User: The surface I want to understand is a mostly greasy patch of helices, edged by loops, on a globin from unclassified Acidovorax. A nanobody covers it, and I'd like to learn what makes that nanobody better or worse. Here are the starting sequences, each numbered straight along its chain rather than by an antibody scheme.
Target globin: MPGGPVAAGLRGPAPAGLYQALGEQEGIARLMDDLVERAVKDPRIGPIFQESFKQTKPQALKDSLTAQICLLAGGPCEYDGVDMQSAHMNMKIDKSHFNALVELLQDAMDARRIPFTQQNRLLALLAPMHRDIITVR
Starting nanobody: QVQLQESGGGLVQAGGSLRLSCAASGSNTSSIMMGWYRQAPGKQREFVAISILDRTQYAGSVKGRFTISRDNAKNTVYLQMNSLEPEDTAVYYCNVNALFNPYWGQGTQVTVSA

Predicted structure:
């Protein structure tokens, strides 16, 4: 345990100012609300969300997304993982669905007047996740 | 598809240490959000630790005792567990989050005897 500097909480450089530019925890939560509302209505991905929400409260997904985006942006949010509905939600989003969600996120950020440069900083953090998503053939 | 392969579990006396490993594999995988969860008998799965980019976060019950680390070249996440207590007995699961698609390993049993 001596010399273990990563024993608790976040460590390492955070993206300067991104968390604040997104409106901190409250702003990120509103952004995720907007994203999910857009996703439910979008013909490309809406059915996946609507089906998932028959068994899972939408707020559980929104809370999970808020925590993930907050942490990616360098915020102080805790991802304590106890959101069991979100942890069991497997929407099987493929790469084309992820691309659609990125478009909707950009629309949501535009509507909330987040500057384009900050939008791009967030999107750059999300880009590696695209590789974790499996394209079903 | 993403496949998660956990190892390192076992039986240990209280006060002891174990190191868990989880390798994420599949064609062209590169995960930025990897973590550990655990599930004790009769309880719900609970968060233990997560590595996001170059940062980490821990559940309060394991802070100061557990350390998550990763080897990005191997796409592998580790959980060093020190000062183990009987309450740490659980199946430990590796997790990769991609916002909407959590991927889970099969789990590895950790048993801490008094």
């Amino acid at each position: 345990m001596p010399g273990g500097p990563v024993a608790a909480g976040l460590r390492g450089p955070a993206p300067a100012g991104l968390y604040q530019a997104l409106g901190e925890q409250e702003g990120i939560a509103r952004l995720m609300d907007d994203l999910v509302e857009r996703a439910v209505k979008d013909p490309r991905i809406g059915p996946i969300f609507q089906e998932s929400f028959k068994q899972t409260k939408p707020q559980a997904l929104k809370d999970s997304l808020t925590a993930q985006i907050c942490l990616l942006a360098g915020g102080p949010c805790e991802y304590d993982g106890v959101d069991m509905q979100s942890a069991h939600m497997n929407m099987k989003i493929d790469k084309s669905h992820f691309n659609a969600l990125v478009e909707l996120l950009q629309d949501a950020m535009d509507a909330r007047r987040i500057p384009f440069t900050q939008q791009n900083r967030l999107l750059a953090l999300l880009a590696p996740m695209h590789r974790d998503i499996i394209t079903v053939r | 598809q993403v496949q998660l392969q956990e190892s390192g579990g076992g039986l240990v006396q209280a006060g002891g240490s174990l190191r868990l490993s989880c390798a994420a594999s599949g064609s062209n995988t590169s995960s930025i959000m990897m973590g550990w969860y655990r599930q004790a008998p009769g309880k719900q799965r609970e968060f233990v630790a997560i590595s996001i980019l170059d940062r980490t976060q821990y559940a309060g019950s394991v802070k100061g005792r557990f350390t998550i680390s990763r080897d990005n070249a191997k796409n592998t996440v580790y959980l060093q567990m020190n000062s183990l207590e009987p309450e740490d007995t659980a199946v430990y699961y590796c997790n990769v989050n991609a916002l909407f698609n959590p991927y889970w390993g099969q789990g590895t049993q950790v048993t801490v005897s008094a």
How does the nanobody sit on that patch?

Expert: In the modelled complex, CDR3 does much of the work. Binder Phe100 reaches into a pocket lined by target Phe49, Leu61, Leu65, Met91, Ile93 and Leu101, while Leu99 lies against Leu65, Gln68 and Met129. CDR2 covers Leu71, Leu72 and the loop from Gly74 to Tyr79, and CDR1 meets the stretch from Pro128 to Asp132. These structures, and whether each swap helps or hurts, are computed predictions that no experiment has checked.

User: Start at the end of CDR2. What does Thr56Ile do?

Expert: It comes out level with the baseline in the prediction, so the baseline stays. Thr56 only grazes target Gly9, Leu10 and Arg11, and Ile56 finds no steady partner. Elsewhere, Ser30 loses a hydrogen bond to Arg131 and Gln57 loses its contact with Glu78. A likely reading is that a greasier side chain gains little where it has nothing to lie against.

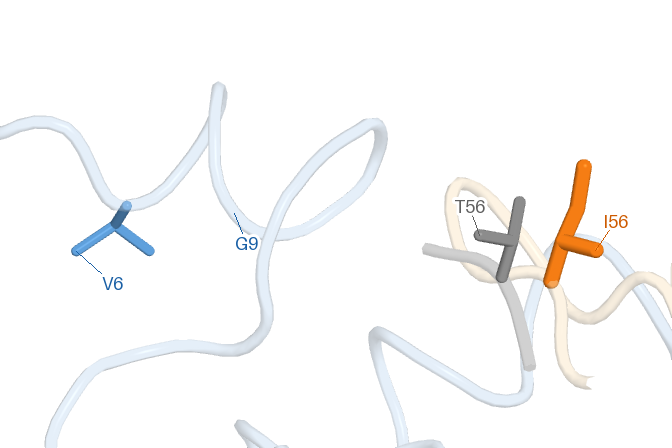
Thr56Ile, with the old side chain in gray, the new one in orange and target residues Val6 and Gly9 in blue. These views use one predicted model apiece and draw its polar contacts as dashes; a bond that most other predictions lack is treated as absent in the text.

User: Now CDR3. What about Leu99Asn?

Expert: This variant underperforms badly in silico, and the baseline is kept. Leu99 packs against target Leu65, Gln68 and Met129, and its backbone hydrogen-bonds to Gln68. With Asn99, the model no longer settles on a trustworthy placement. Probably the polar side chain is a poor substitute for leucine against Leu65 and Met129.

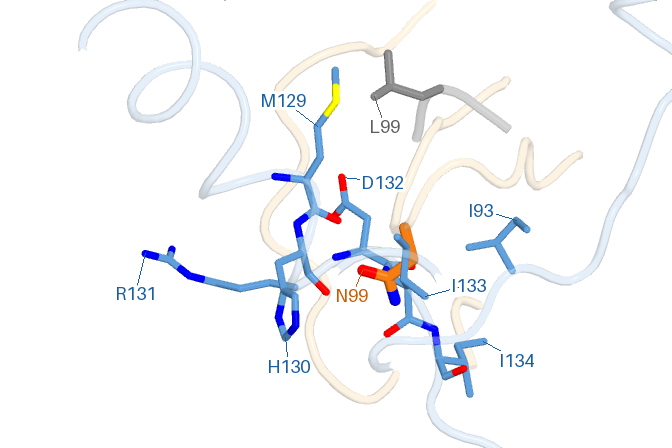
Leu99Asn, laid onto the earlier design's pose, near target residues Met129 to Ile134.

User: And Pro102Thr, a little further along the same loop?

Expert: It is predicted to bind more tightly, by a plain margin, so Thr102 joins the baseline. Pro102 simply rests on target Met89. Thr102 forms a hydrogen bond between its backbone and that of Met89, and another from its side chain to the same backbone. The pose shifts too: Met33 trades Met129 for Tyr79, Arg55 gains a bond to the backbone of Gly75, and Ser30 loses its bond to Arg131. The threonine hydroxyl, which proline lacks, plausibly contributes to the gain.

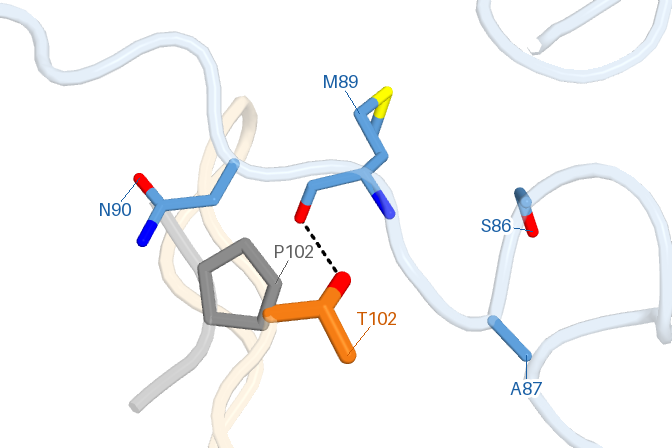
Pro102Thr beside target residues Ser86, Ala87, Met89 and Asn90.

User: On that new baseline, what happens with Asp54Arg in CDR2?

Expert: The predicted effect is strongly negative, and the swap is dropped. Asp54 makes only a glancing contact with target Gly12, yet with Arg54 the confident pose disappears. The swap reverses the charge and adds bulk, but so slight an original contact doesn't explain so large a fall.

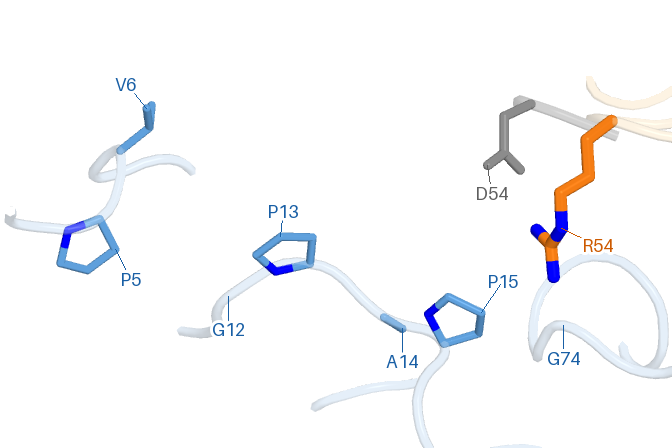
Asp54Arg near target residues Gly12, Pro13, Ala14 and Gly74.

User: Back to position 99: what about Leu99Lys?

Expert: It falls far behind in the prediction, leaving the baseline as it was. The leucine's contacts with Leu65, Gln68 and Met129 are replaced by no reliable pose at all. A charged side chain is probably costly to bury beside the target's greasy residues.

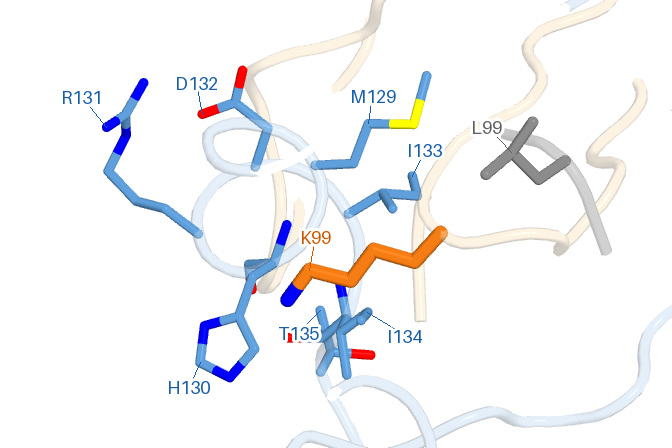
Leu99Lys, laid onto the earlier design's pose, near target residues Met129 to Thr135.

User: Next is a pair, Ser27Arg/Gln57Lys, in CDR1 and CDR2.

Expert: By the score it is neither superior nor inferior, so neither swap is carried forward. Ser27 gives up a side-chain hydrogen bond to the backbone of target Asp132, and Arg27 ends up near the like-charged Arg137. Gln57 loses its bonds to the backbones of Cys77 and Tyr79, while Lys57 gains a salt bridge with Glu78 and a bond to the backbone of Pro76. The lysine's attraction to Glu78 may offset losses elsewhere, but the pair cannot show each swap's share.

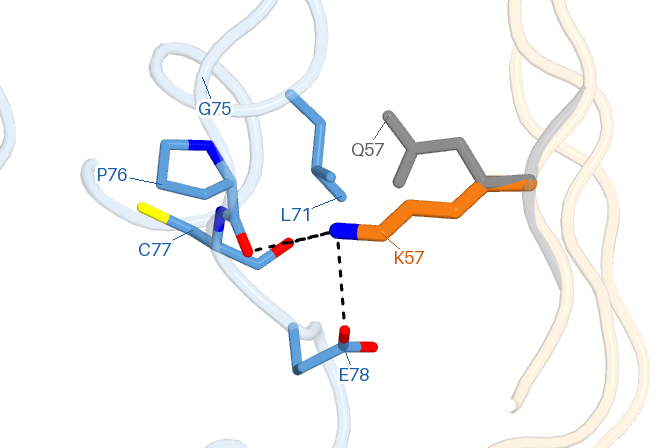
Gln57Lys, with the old binder laid onto the new pose, around target residues Leu71, Pro76, Cys77 and Glu78.

User: And Arg55Gln/Thr102Phe?

Expert: No real change is predicted, and Arg55 and Thr102 remain. Arg55 packs on target Leu71 and bonds to the backbone of Gly75; Gln55 bonds to the backbone of Leu71 instead. Phe102 covers Met89 but loses both of threonine's hydrogen bonds there. Perhaps the aromatic ring's contact makes up for those bonds, though the paired swap leaves that open.

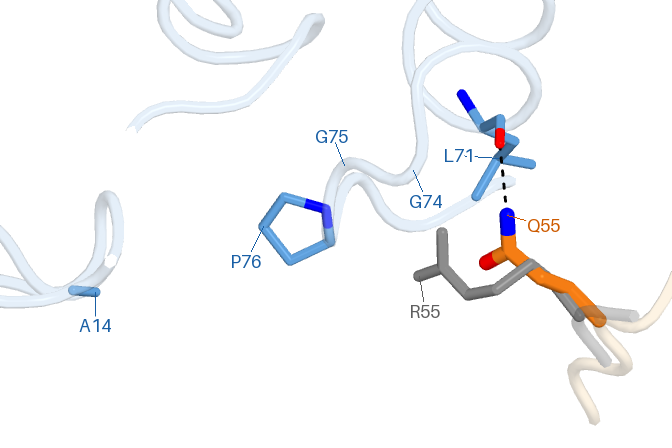
Arg55Gln near target residues Ala14, Leu71, Gly74 and Gly75.

User: What does Ile52Leu/Leu99Lys do?

Expert: It is predicted to bind far more weakly, so the baseline stands. Ile52 normally packs on target Leu71 and Leu72, and Leu99 on Leu65, Gln68 and Met129; here neither new side chain has a dependable placement. Lys99 does just as badly alone, so its charge may be enough to account for the drop. Leu52 doesn't rescue it, and its own effect stays hidden.

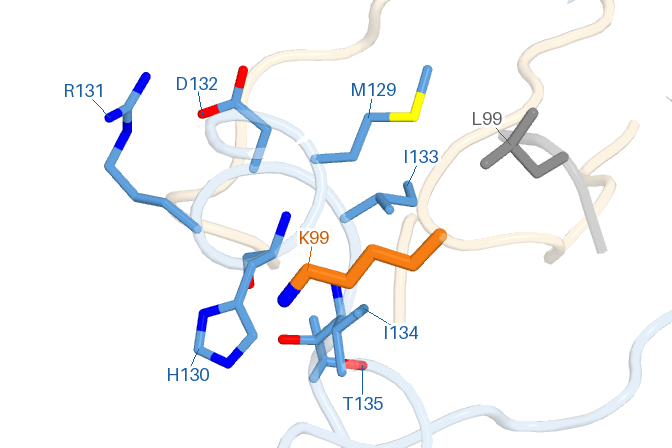
Leu99Lys from the paired variant, laid onto the earlier design's pose, near target residues Met129 to Thr135.

User: And Thr29His/Leu99Asp?

Expert: This pair is inferior by a wide margin, and both swaps are set aside. Thr29 hardly meets target Asp132, whereas Leu99 holds its usual place on Leu65, Gln68 and Met129. No trustworthy pose remains for either replacement. The negative charge of Asp99 in greasy surroundings is the likelier problem, but His29 isn't tested separately.

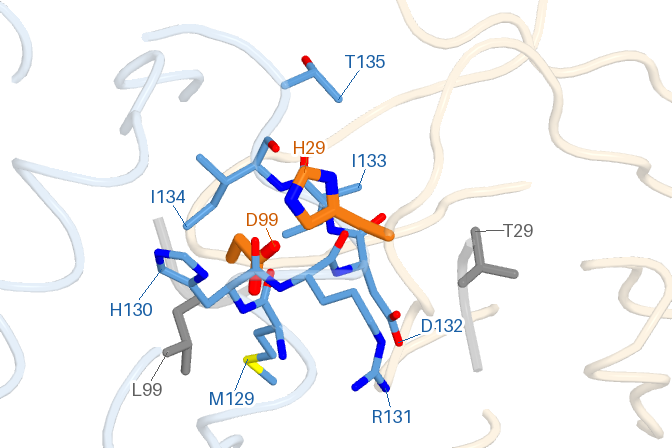
Thr29His/Leu99Asp, laid onto the earlier design's pose, near target residues Met129 to Thr135.

User: Staying in CDR3, how does Asn101Gln do?

Expert: It roughly ties with the baseline in silico, so Asn101 stays. The asparagine side chain hydrogen-bonds to the backbones of target Met91 and Lys92. The longer Gln101 loses both bonds and only brushes Met89, Met91 and Ile133 to Thr135, while Ile52 lets go of Leu71. Why these losses carry no predicted cost isn't clear from the contacts.

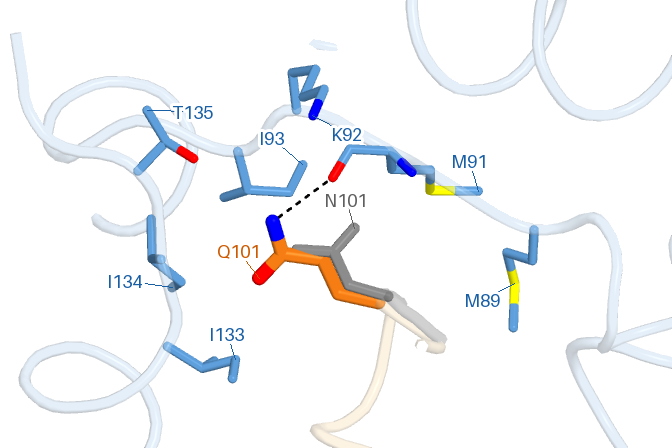
Asn101Gln near target residues Met89, Met91, Lys92 and Ile93.

User: Then Asn28Ile/Arg55Leu?

Expert: The prediction puts it on a par with the baseline, which doesn't change. Asn28 leaves target Asp132, and Ile28 finds no lasting contact. Leu55 keeps the packing on Leu71 but loses arginine's bond to the Gly75 backbone. Meanwhile Ile32 and Ala98 both pick up contact with Asp132. Leucine's greasy side chain suits Leu71, which may soften the loss of the bond.

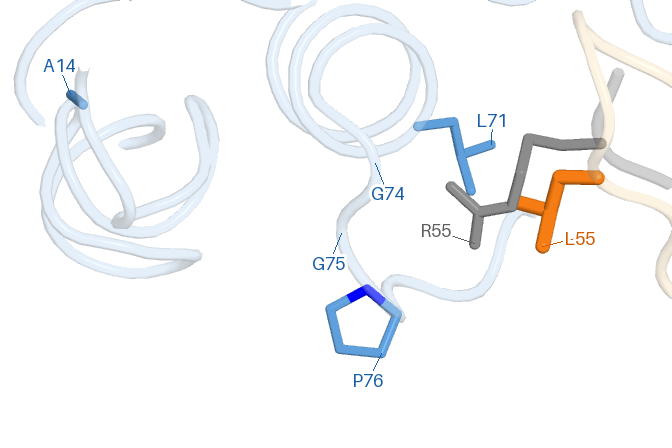
Arg55Leu near target residues Ala14, Leu71, Gly74 and Gly75.

User: What about Leu99Arg?

Expert: It trails the baseline by a large margin in the prediction and is not kept. Once more the contacts with Leu65, Gln68 and Met129 give way to no dependable pose. Arginine is both bulkier than leucine and charged, a likely mismatch for this greasy spot.

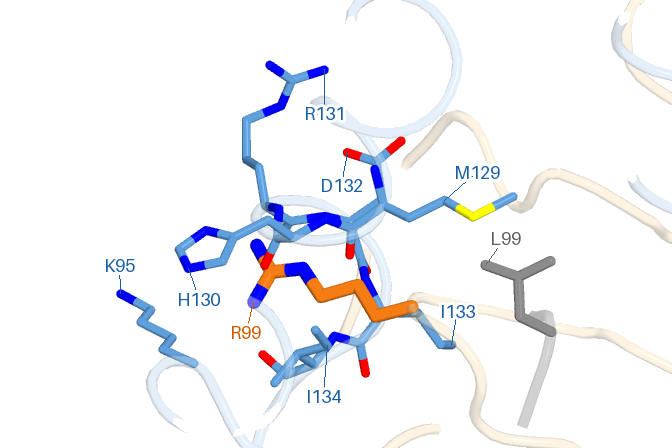
Leu99Arg, laid onto the earlier design's pose, near target residues Lys95 and Met129 to Ile134.

User: Now CDR1, with Ser31Thr.

Expert: It outperforms the baseline in silico by a plain margin, so Thr31 is carried forward alongside Thr102. Ser31 touches target Pro128, whereas Thr31 packs on Leu72; Ile32 loses Met129 along the way. Threonine's extra methyl group offers a little more greasy surface, which may be what helps.

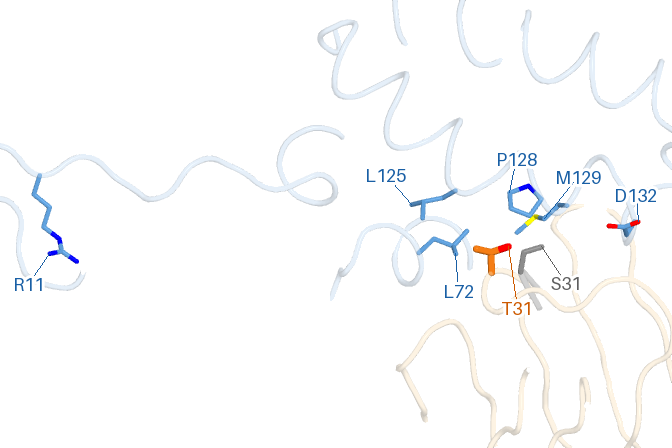
Ser31Thr near target residues Leu72, Leu125, Pro128 and Met129.

User: On that baseline, what does Ile32Ser/Phe100Ala do?

Expert: The pair comes out plainly ahead in the prediction, and both swaps enter the baseline. Ile32 rests on target Ile133, while Ser32 barely reaches Met129. Phe100 gives up its whole pocket and a backbone hydrogen bond with Met91, leaving Ala100 against Phe49 alone. The pose shifts, so that Thr31 packs on Leu125 and bonds to its backbone, and Asn28 reaches Pro128. Smaller side chains may allow this new fit, but the listed contacts don't fully explain the gain, and neither swap can claim it alone.

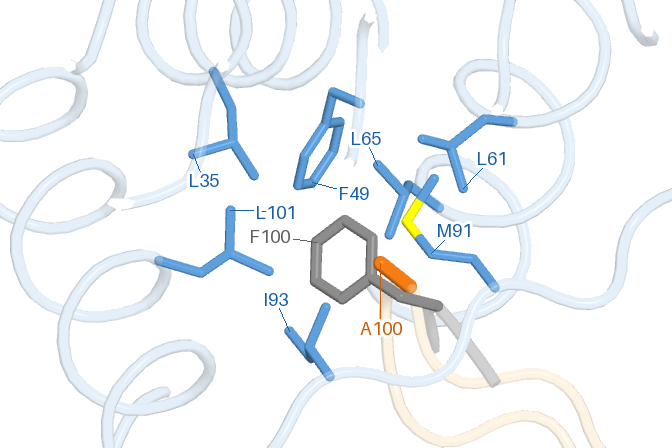
Phe100Ala in the pocket formed by target residues Phe49, Leu61, Leu65, Met91, Ile93 and Leu101.

User: And Ile50Pro in CDR2?

Expert: The predicted effect is negative and large, so Ile50 stays. Pro50 still packs on target Tyr79, as the isoleucine does, but the pose moves: Thr31 loses both its packing on Leu125 and its bond to that backbone, and Asn28 swaps Pro128 for Arg131. Proline's rigid ring may be disturbing the loop's shape, since the direct contact survives.

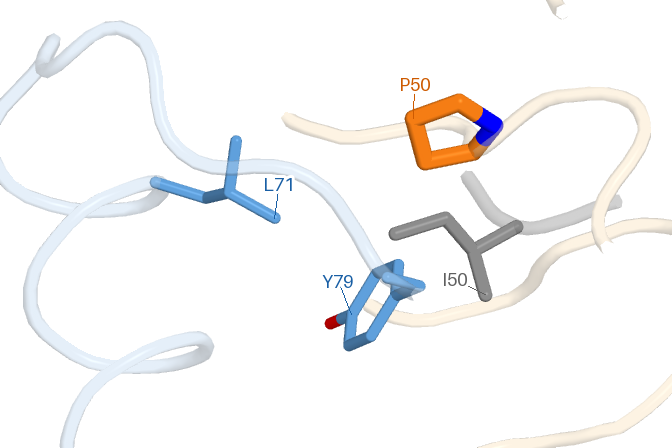
Ile50Pro beside target residues Leu71 and Tyr79.

User: Where does that leave the overall best?

Expert: It is the starting nanobody with Ser31Thr, Ile32Ser, Phe100Ala and Pro102Thr, and it is predicted to bind far more tightly than the start.
Best design: QVQLQESGGGLVQAGGSLRLSCAASGSNTSTSMMGWYRQAPGKQREFVAISILDRTQYAGSVKGRFTISRDNAKNTVYLQMNSLEPEDTAVYYCNVNALANTYWGQGTQVTVSA
In its modelled complex, Leu99 packs on target Leu65, Phe98, Leu101 and Leu126, covering part of the pocket that Phe100 used to fill.

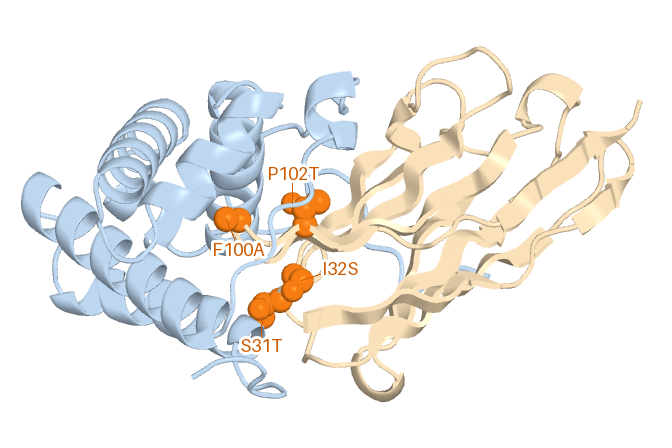
The whole complex, with the target in pale blue, the binder in pale orange and the four changed side chains as orange spheres.

User: So what does this target want from a binder?

Expert: Above all, the predictions favor a greasy side chain at position 99, against the helices around Leu65. Asn, Lys and Arg each fail there alone, and Asp fails alongside His29, so polar and charged replacements are best avoided.

At 102, threonine is favored over proline, with hydrogen bonds to the Met89 backbone as the probable benefit; phenylalanine ties, though only when tested with Gln55. At 31, threonine is favored over serine. Small residues at 32 and 100 work well as a pair, so filling the pocket with a large aromatic isn't essential, but their separate effects are unknown.

In CDR2, the predictions favor keeping Ile50 over proline and avoiding arginine at 54. Position 55 tolerates Gln or Leu, and 57 tolerates Lys near Glu78, each seen only in a paired swap. Positions 56 and 101 accept the single swaps tried, with no predicted gain.

Framework residues Tyr37 and Phe47, near Tyr79, and Trp104, at Ala87 and Met89, also line the modelled interface. None of them is varied here, so how much they matter remains open.